# Reading a Nanobody Interface on a DUF3617 Protein

How does a small antibody domain hold a surface that is greasy in one place, polar in the next and charged at the edge? The target is a DUF3617 family protein from an unclassified Alphaproteobacteria. Its site offers valines V49 and V56 on strands, small polar residues such as S51 and S61, and loops carrying H44, P87, P90 and the acidic D91. A binder must match each patch without spoiling its neighbour.

Every structure here is modelled, and every effect on binding is a computed judgement of the interface, not a laboratory result.

The target sequence is: MRTVFVLVSALLPSVSLADSVRHLSVPERFWGTWAPDTDLCRDHKAIFVVSAKGYVTSQASCTVQWVTETAGAGGSIYSAHMRCSNPDAPDEITEVNRVIVPNDRGELSAGPDFGQLKSYRRCPAN

The binder is a nanobody, numbered sequentially along its chain: QVQLVESGGGSVQAGGSLRLSCVASGDASILKQIGWFRQAPGKEREGVAALYIGIDLTYYADSVKGRFTVSLDNAKNTVYLQMNSLKPEDTALYYCAARRFQRPYFFDAKDYKYWGQGTQVTVSA

In silico complex, binder last:
Amino acid sequence: MRTVFVLVSALLPSVSLADSVRHLSVPERFWGTWAPDTDLCRDHKAIFVVSAKGYVTSQASCTVQWVTETAGAGGSIYSAHMRCSNPDAPDEITEVNRVIVPNDRGELSAGPDFGQLKSYRRCPAN
Amino acid sequence: QVQLVESGGGSVQAGGSLRLSCVASGDASILKQIGWFRQAPGKEREGVAALYIGIDLTYYADSVKGRFTVSLDNAKNTVYLQMNSLKPEDTALYYCAARRFQRPYFFDAKDYKYWGQGTQVTVSA
């Protein structure tokens, strides 16, 4: 009498994480000059500028390498991967990640991570 | 280590056009931002236009917006200032300036380390 052992591999359900999209440049919706409040749009230390490939503040100049867009509960969440230099040490390049969360009022929240987001308003066009 | 040389200045009548060139030589790869400045007789030097190298961003003074265009030819290490619809008020000595860093404010002349000798632009009525 031949005993046959059958190994049954249980198929575990795969849990798919939310899909992400890699952009090679910053989406146009973010281009412009941004400030914490519109009355600070002429304050050179308070503003920052976003372009297709740039993220420039008074303290850092960054070239955007790519932007990851991930679906979130309230809309897309963006993470910009950048190479930055400080004006005081222009040869020292650091890699920096910036989280950007737009809202439906044309404002954005941005920061180094979700626990440090600050709100910004778009300045009038230059 | 870096030298800037402007050219293309001259005399034109109002409504005319000129194109200025700024050629960088030496270790030009360290430059991150180029500014055009001008100085009329008896006036302070003022910023005209700026170009942010590598991030596709330019700015203009309100007095020249829509009339002037700055551009870069990387292969030639040359920045151009195309000046259209020139006015007598545009008469000045035009300077090319450069710095090794970028900031949101681009018209502070004291932040620019490298300067050309200037090229004269004269616009007659």
């Amino acid at each position: 009498m031949r005993t046959v052992f059958v190994l049954v591999s249980a198929l575990l359900p795969s849990v798919s994480l939310a899909d992400s999209v890699r952009h090679l440049s910053v989406p146009e919706r973010f281009w412009g000059t941004w400030a914490p409040d519109t009355d600070l749009c002429r304050d050179h230390k308070a503003i920052f500028v976003v372009s297709a490939k740039g993220y420039v503040t008074s303290q850092a100049s960054c070239t955007v390498q790519w932007v990851t867009e991930t679906a979130g509960a309230g809309g897309s969440i963006y993470s910009a991967h950048m190479r930055c230099s400080n004006p005081d040490a222009p040869d020292e390049i650091t890699e920096v990640n910036r989280v950007i969360v737009p809202n439906d009022r044309g404002e954005l929240s941005a920061g180094p991570d979700f626990g440090q987001l600050k709100s910004y308003r778009r300045c009038p066009a230059n | 280590q870096v030298q800037l040389v402007e050219s293309g200045g001259g005399s034109v009548q109002a409504g005319g056009s000129l194109r200025l060139s700024c050629v960088a030589s030496g270790d030009a790869s360290i430059l991150k931002q180029i500014g055009w400045f001008r100085q009329a007789p008896g006036k302070e030097r003022e910023g005209v236009a700026a170009l942010y190298i590598g991030i596709d961003l330019t700015y203009y003074a309100d007095s020249v917006k829509g009339r002037f265009t700055v551009s870069l030819d990387n292969a030639k290490n040359t920045v151009y200032l195309q000046m259209n619809s020139l006015k007598p008020e545009d008469t000045a000595l035009y300077y090319c300036a450069a710095r090794r860093f970028q900031r949101p404010y681009f018209f502070d002349a004291k932040d620019y380390k490298y300067w050309g000798q200037g090229t004269q632009v004269t616009v007659s009525a």

In the starting model, the binder's second loop (CDR2) places Y52, I55, L57 and Y59 over the strands. Its long third loop (CDR3) sets R100 beside P90 and D91, F101 and R103 against P87, P104 over I47, V56 and T57, and Y105 against H44. Q102 hydrogen-bonds to S61.

## 1. R100G, R103P and Y105F

What happens when three CDR3 side chains change together? In the starting design, R100 lies against the target's P90 and forms a salt bridge with D91, R103 rests on P87, and Y105 covers H44. The substitutions are R100G, R103P and Y105F.

The modelled interface deteriorates sharply, and the starting design remains the running best. The variant has no reliable predicted placement, so its new contacts cannot be read. One plausible contributor is R100G, since glycine has no charge to offer D91, but the three changes are not separated.

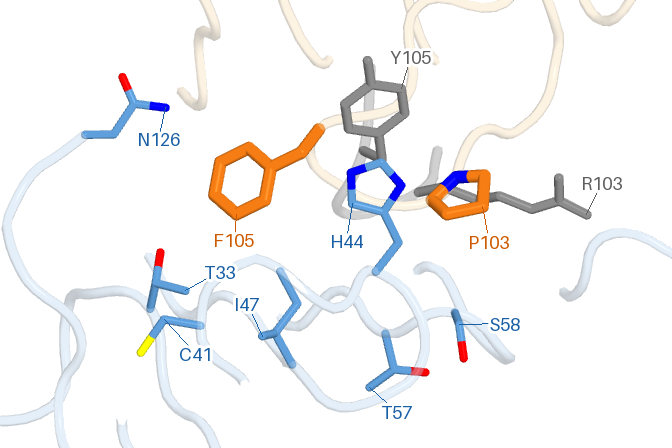
Close-up of Y105F and R103P near target residues H44, I47, T57 and S58, with the old side chains gray, the new ones orange and the target's residues blue. The close-ups each come from a single predicted structure, whose polar contacts are dashed; the text follows the consensus of the predictions, so the two can differ.

## 2. Y52N, L57I and Q102R

Can the binder exchange side chains across two loops and keep its grip? Y52 sits on V56, L57 lies against V49 and S51, and Q102 hydrogen-bonds to S61. The variant carries Y52N, L57I and Q102R.

The modelled interface holds about level, so the running best is still the starting design. N52 loses steady contact, while I57 keeps V49 and S51 and adds G54 and V56. R102 keeps the hydrogen bond to S61. Elsewhere, I55 loses its backbone hydrogen bond to S51, but D56 gains hydrogen bonds to S51 and to the backbone of K53, and R103 gains one to the backbone of S58. The likely reading is a trade, with gains roughly offsetting losses.

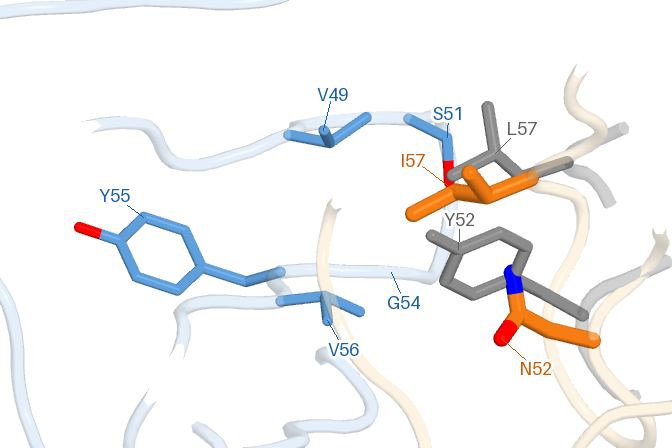
Close-up of L57I and Y52N near target residues V49, S51, G54 and V56.

## 3. L57Q, P104G and Y105R

What if greasy and aromatic contacts give way to polarity, flexibility and charge? L57 touches V49 and S51, P104 covers I47, V56 and T57, and Y105 lies on H44. The substitutions are L57Q, P104G and Y105R.

The modelled interface deteriorates sharply, leaving the running best untouched. Again the model commits to no dependable pose, so there are no new contacts to interpret. Glycine removes the side chain that covered I47 and V56, which may contribute, though L57Q and Y105R arrive with it.

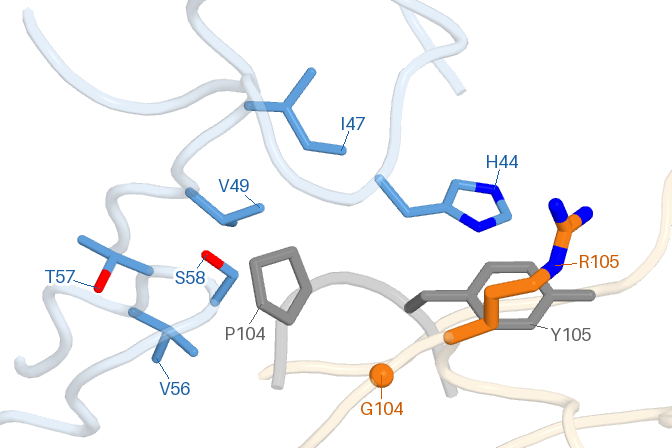
Close-up of P104G and Y105R, with the variant laid onto the earlier design's pose, near target residues H44, I47, V56 and T57.

## 4. Y59Q, R103Y and P104T

Does a hydrogen bond gained in one place pay for contacts altered elsewhere? Y59 hydrogen-bonds to T33 and rests on V49 and N126, R103 meets P87, and P104 covers I47, V56 and T57. This variant brings Y59Q, R103Y and P104T.

The modelled interface deteriorates, and the running best does not change. T104 actually does well on paper: it hydrogen-bonds to the backbone of H44 and touches I47, V49, V56 and T57. But Q59 only grazes V49, and Y103 only grazes V56. The loss of Y59's aromatic ring and its contacts is a reasonable suspect, not an isolated cause.

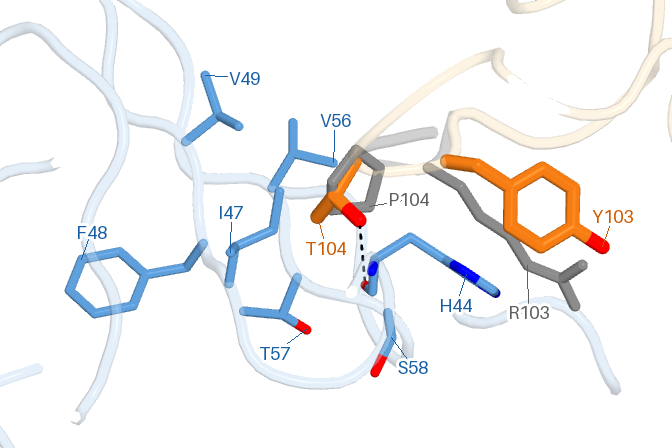
Close-up of P104T and R103Y near target residues H44, I47, V49, V56 and T57.

## 5. F106H and D108E

Can residues that make no steady contact with the target still matter? F106 and D108, both in CDR3, are such residues in the starting design. The substitutions are F106H and D108E.

The modelled interface improves, and this variant becomes the running best. Its new contacts are faint: H106 comes near N126 and E108 near H44, while Y52 loses its contact with V56. E108 keeps the acidic charge on a longer side chain, which may help it approach H44. The contacts are too slight to explain the whole gain, or to divide it between the two changes.

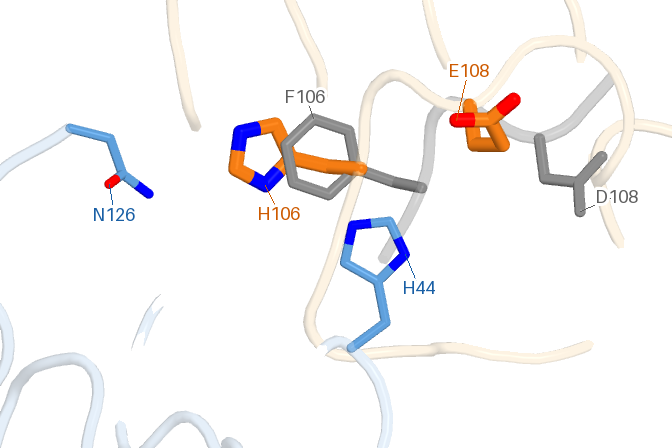
Close-up of F106H and D108E near target residues H44 and N126.

## 6. Y59F and R103S

How much does a tyrosine's hydroxyl matter if its ring stays? In the new running best, Y59 lightly touches T33, V49 and N126, and R103 lightly touches V56, T57, S58 and P87. The variant combines Y59F with R103S.

The modelled interface deteriorates, so F106H and D108E remain the only changes carried forward. F59 rests firmly on V49 but no longer reaches T33 or N126, and S103 keeps only light contact with V56 and T57. Loss of the polar hydroxyl near T33 and N126 may count against Y59F, but the shorter, uncharged S103 could matter as much.

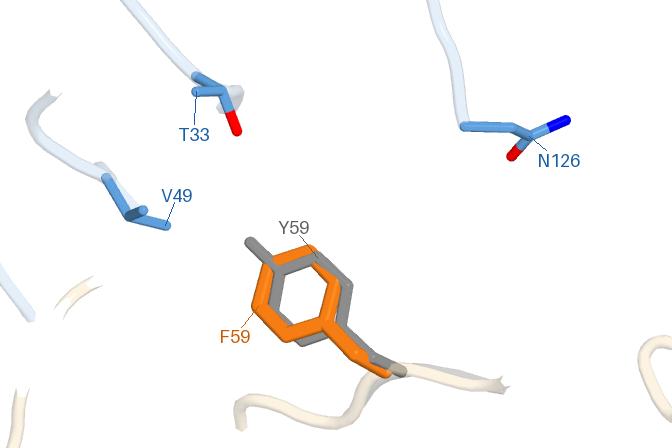
Close-up of Y59F near target residues T33, V49 and N126.

## 7. S29F, L57V and T58L

What does trimming a greasy contact do while two silent positions become greasier? L57 lies against V49 and S51; S29 in CDR1 and T58 in CDR2 have no steady target contact. The substitutions are S29F, L57V and T58L.

The modelled interface deteriorates sharply, and the variant is set aside. V57 retains only a light touch on S51, while F29 and L58 still find no steady partner. R103 gains a hydrogen bond to the backbone of S58. Valine's shorter side chain plausibly explains the lost contact with V49, though not necessarily the full decline.

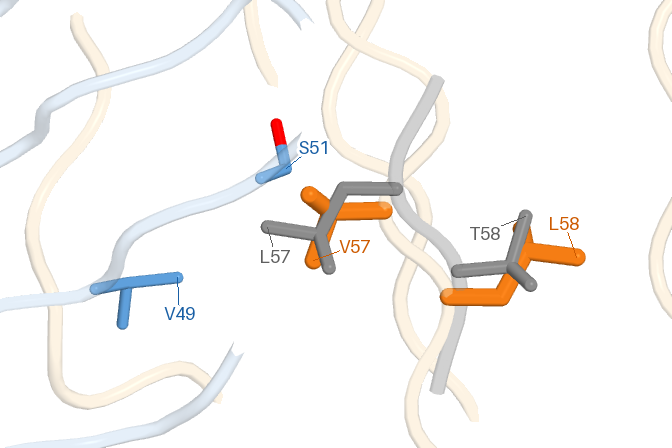
Close-up of L57V and T58L near target residues V49 and S51.

## 8. L31I, I34V and G54V

Is there room for a side chain where the binder has a glycine? G54 in CDR2 lightly touches the target's K53, while L31 and I34 in CDR1 have no steady contact. The variant makes the substitutions L31I, I34V and G54V.

The modelled interface deteriorates sharply, and the running best stands. V54 grazes K53 and T63; Y52 and I55 now meet V56, and D56 meets K53. Against that, I55 loses K53, L57 loses V49, and R100 loses its salt bridge with D91. The added bulk at position 54 may disturb the fit, but this variant alone cannot isolate it.

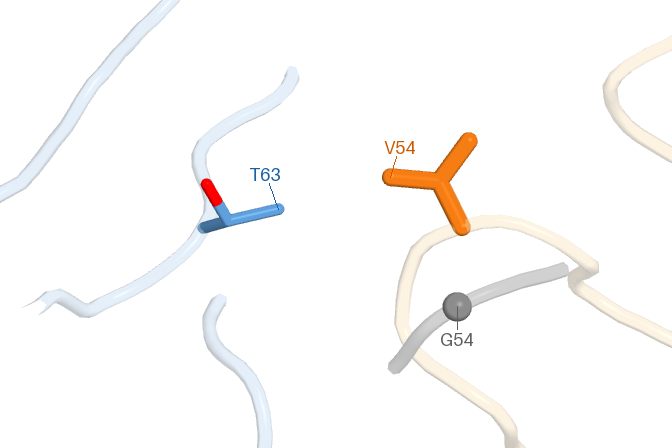
Close-up of G54V near target residue T63.

## 9. L31I, I34V and R99T

What if the same two CDR1 changes return with a different companion? L31, I34 and the CDR3 residue R99 all lack steady contact with the target. The substitutions are L31I, I34V and R99T.

The modelled interface improves, and all three join F106H and D108E in a new running best. None of the new side chains finds a steady target contact. Instead, the unchanged F101 now reaches A60, S61 and S85. An indirect effect through the binder's own structure is possible, but the contacts do not show its route. The comparison with the previous variant strengthens the suspicion against G54V, without excluding a helpful role for R99T.

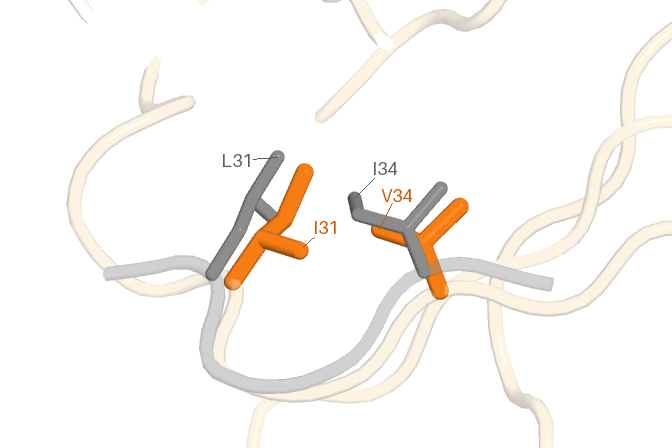
Close-up of L31I and I34V, with no target residue close enough to be drawn.

## 10. R100M and F101L

Can two flexible greasy side chains stand in for a charge and an aromatic ring? R100 lies on P90 and pairs with D91; F101 spans A60, S61, S85, N86 and P87. The variant carries R100M and F101L.

The modelled interface deteriorates sharply, so the running best keeps both original residues. No trustworthy pose emerges to reveal new contacts. Methionine cannot supply R100's positive charge to D91, a likely handicap, but F101L changes at the same time.

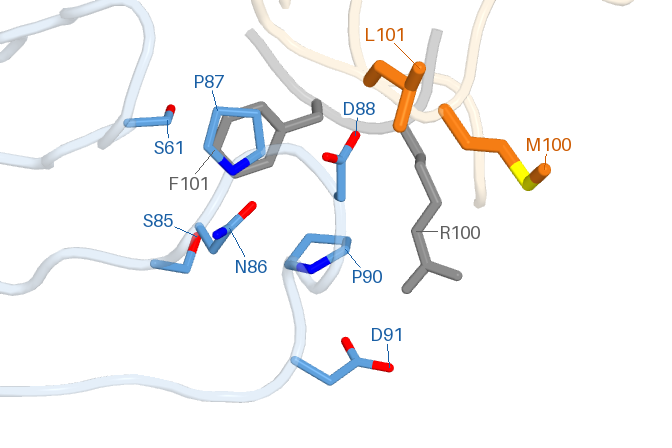
Close-up of F101L and R100M near target residues S61, S85, P87, P90 and D91.

## 11. F101Y and P104L

What if the ring at 101 stays and gains a hydroxyl? F101 spans A60, S61, S85, N86 and P87, while P104 covers I47, V56, T57 and S58. The substitutions are F101Y and P104L.

The modelled interface deteriorates sharply; neither change is kept. Yet Y101 hydrogen-bonds to the backbones of S61 and S85 and still touches S61, S85, N86 and P87, while L104 meets I47, V49, V56 and T57. Only A60 and S58 drop out. These contacts do not explain so large a fall, a reminder that a full contact list does not guarantee a favorable prediction.

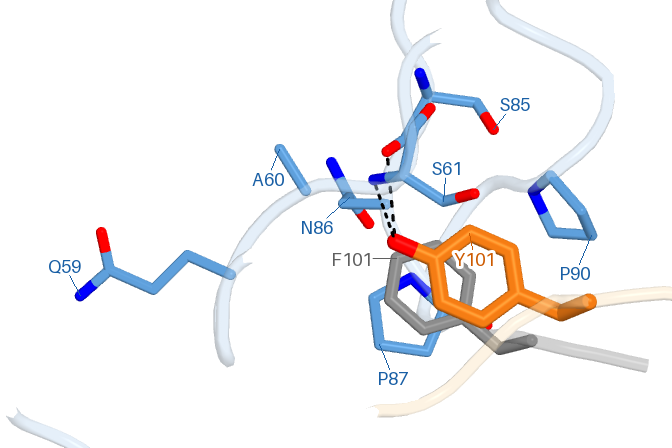
Close-up of F101Y near target residues A60, S61, S85, N86 and P87.

## 12. L57F and F101N

Can an aromatic ring be lost in CDR3 and added in CDR2? L57 touches V49 and S51, and F101 spans the patch from A60 to P87. The variant joins L57F to F101N.

The modelled interface deteriorates sharply, and the running best is retained. F57 keeps V49 and S51, but N101 is reduced to P87, where it also hydrogen-bonds to the backbone. Y59 gains a hydrogen bond to N126, and D62 touches N126 as well. The small, polar N101 probably cannot replace F101's broad greasy contact, though L57F is not cleared of blame.

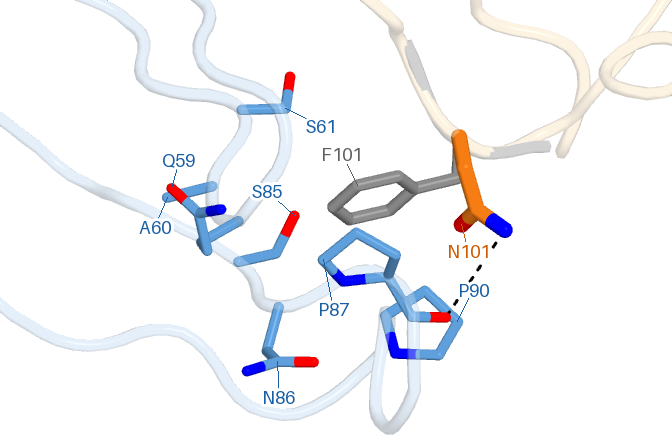
Close-up of F101N near target residues A60, S61, S85, N86 and P87.

## 13. R103G and P104N

Could a polar side chain at 104 make up for removing its neighbour's? R103 hydrogen-bonds to the backbone of S58, and P104 covers I47, V56, T57 and S58. The substitutions are R103G and P104N.

The modelled interface deteriorates sharply, and the design to beat is unchanged. N104 hydrogen-bonds to the backbones of H44 and I47 and still touches V56, T57 and S58. G103 merely brushes V56, and F101 loses S85. Glycine has no side chain to replace R103's hydrogen bond, a plausible cost that N104's new bonds do not visibly repay.

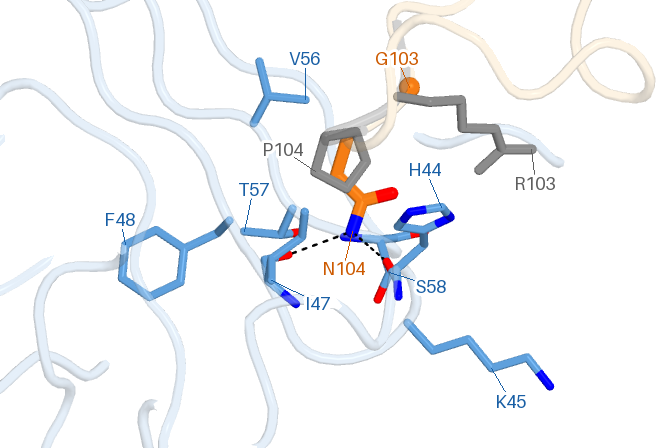
Close-up of P104N and R103G near target residues H44, I47, V56, T57 and S58.

## 14. G54I, D56M and L57T

What happens when the CDR2 tip changes at three nearby positions? G54 grazes K53 and T63, D56 grazes S51 and A52, and L57 rests on V49 and S51. This variant has G54I, D56M and L57T.

The modelled interface deteriorates sharply, so the CDR2 of the running best is preserved. The model offers no pose firm enough to interpret. The bulk of I54 is one suspect, in keeping with the earlier G54V result, but the other two substitutions prevent a clean verdict.

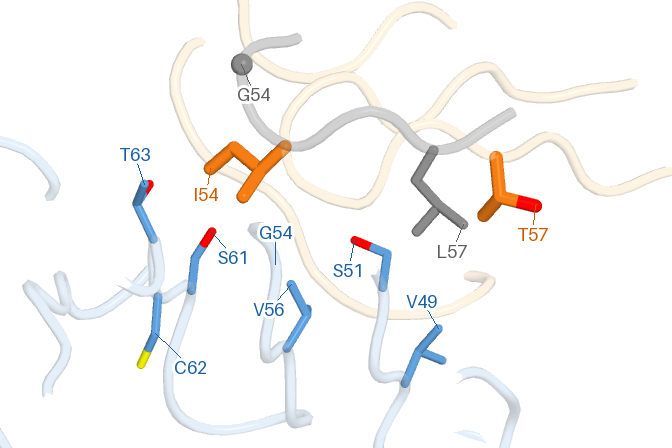
Close-up of L57T and G54I near target residues V49, S51, G54, V56 and T63.

## 15. I55V and Y105I

How exact must the contacts be at two separate edges? I55 makes a backbone hydrogen bond to S51 and rests on K53 and G54; Y105 covers H44. The substitutions are I55V and Y105I.

The modelled interface deteriorates sharply, and the running best survives intact. There is no confident placement from which to read replacement contacts. I55V is a small trim, whereas Y105I removes an aromatic ring beside H44. The latter may weigh more, but the pair leaves that unproven.

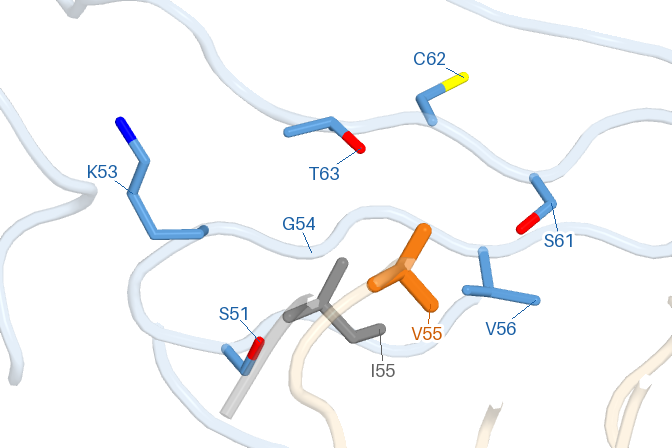
Close-up of I55V near target residues S51, K53, G54 and V56.

## 16. I55W and F101K

And if position 55 grows while position 101 becomes charged? I55 hydrogen-bonds through its backbone to S51 and touches K53 and G54; F101 spans A60, S61, S85, N86 and P87. The variant carries I55W and F101K.

The modelled interface deteriorates sharply, and nothing is carried forward. Once more, the predicted placement is too uncertain to describe. Lysine's charge is a poor substitute for F101's greasy ring, a likely problem, while the bulk of W55 may add another.

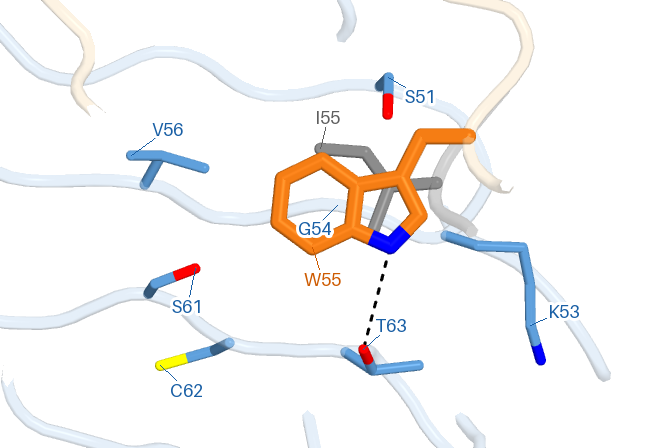
Close-up of I55W near target residues S51, K53, G54 and V56.

## 17. D56S and F101L

Is a greasy side chain at 101 enough without the ring? F101 spans A60, S61, S85, N86 and P87, while D56 only grazes S51 and A52. The substitutions are D56S and F101L.

The modelled interface deteriorates sharply, and the running best stands. S56 keeps its light contacts and adds K53, but L101 reaches only P87 and P90, losing A60, S61, S85 and N86. Leucine's lack of an aromatic ring is the likelier weakness, though losing D56's charge could also contribute.

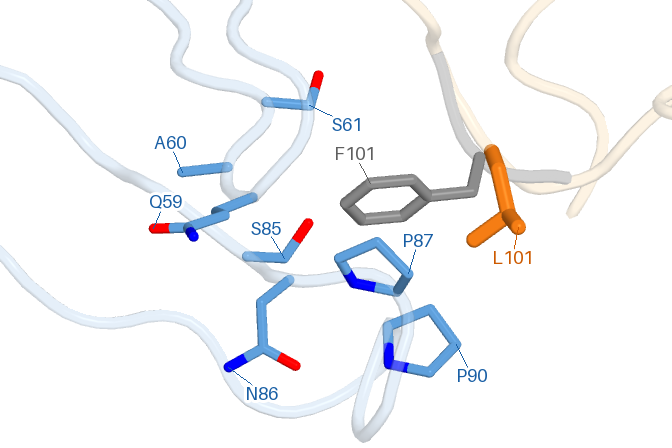
Close-up of F101L near target residues A60, S61, S85, N86, P87 and P90.

## What this target wants from a binder

The overall best design carries L31I, I34V, R99T, F106H and D108E, and its predicted interface is far better than the starting one. In its final model, E108 hydrogen-bonds to H44 and rests against it.

The final binder sequence is: QVQLVESGGGSVQAGGSLRLSCVASGDASIIKQVGWFRQAPGKEREGVAALYIGIDLTYYADSVKGRFTVSLDNAKNTVYLQMNSLKPEDTALYYCAATRFQRPYHFEAKDYKYWGQGTQVTVSA

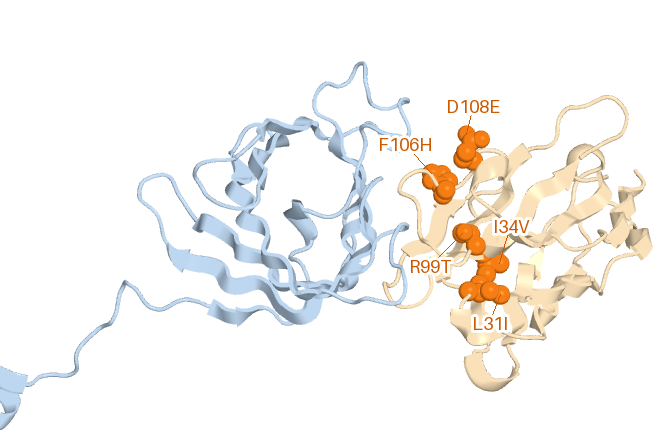
The whole final complex, with the target pale blue, the binder pale orange and the side chains that differ from the start shown as orange spheres.

The predictions favor a broad aromatic contact at binder position 101, facing the target's A60, S61, S85, N86 and P87. Phenylalanine is the choice to keep: tyrosine, leucine, asparagine and lysine all appear in much poorer variants, though always with another change. Beside it, R100 suits acidic D91, and both variants that remove its charge fare far worse.

At 104, keep proline over I47, V56, T57 and S58. Glycine, threonine, leucine and asparagine all accompany declines, even where new hydrogen bonds form. R103 is best left able to reach the backbone of S58, and Y105 best left facing H44, although no variant isolates either residue.

In CDR2, position 57 wants a greasy side chain of suitable shape against V49 and S51. Leucine works and isoleucine is tolerated in one mixed variant; valine, phenylalanine, glutamine and threonine all occur in far worse company. Keep I55 near S51 and K53, keep Y59's ring and hydroxyl, and avoid bulk at G54. Q102 can hydrogen-bond to S61, and arginine there can do the same.

Finally, look beyond direct contact. An acidic, longer E108 suits H44 in the final model, while the changes at 31, 34 and 99 accompany a gain without touching the target. The predictions favor preserving the central contacts and exploring such quieter positions, with each combined result treated as a clue rather than proof.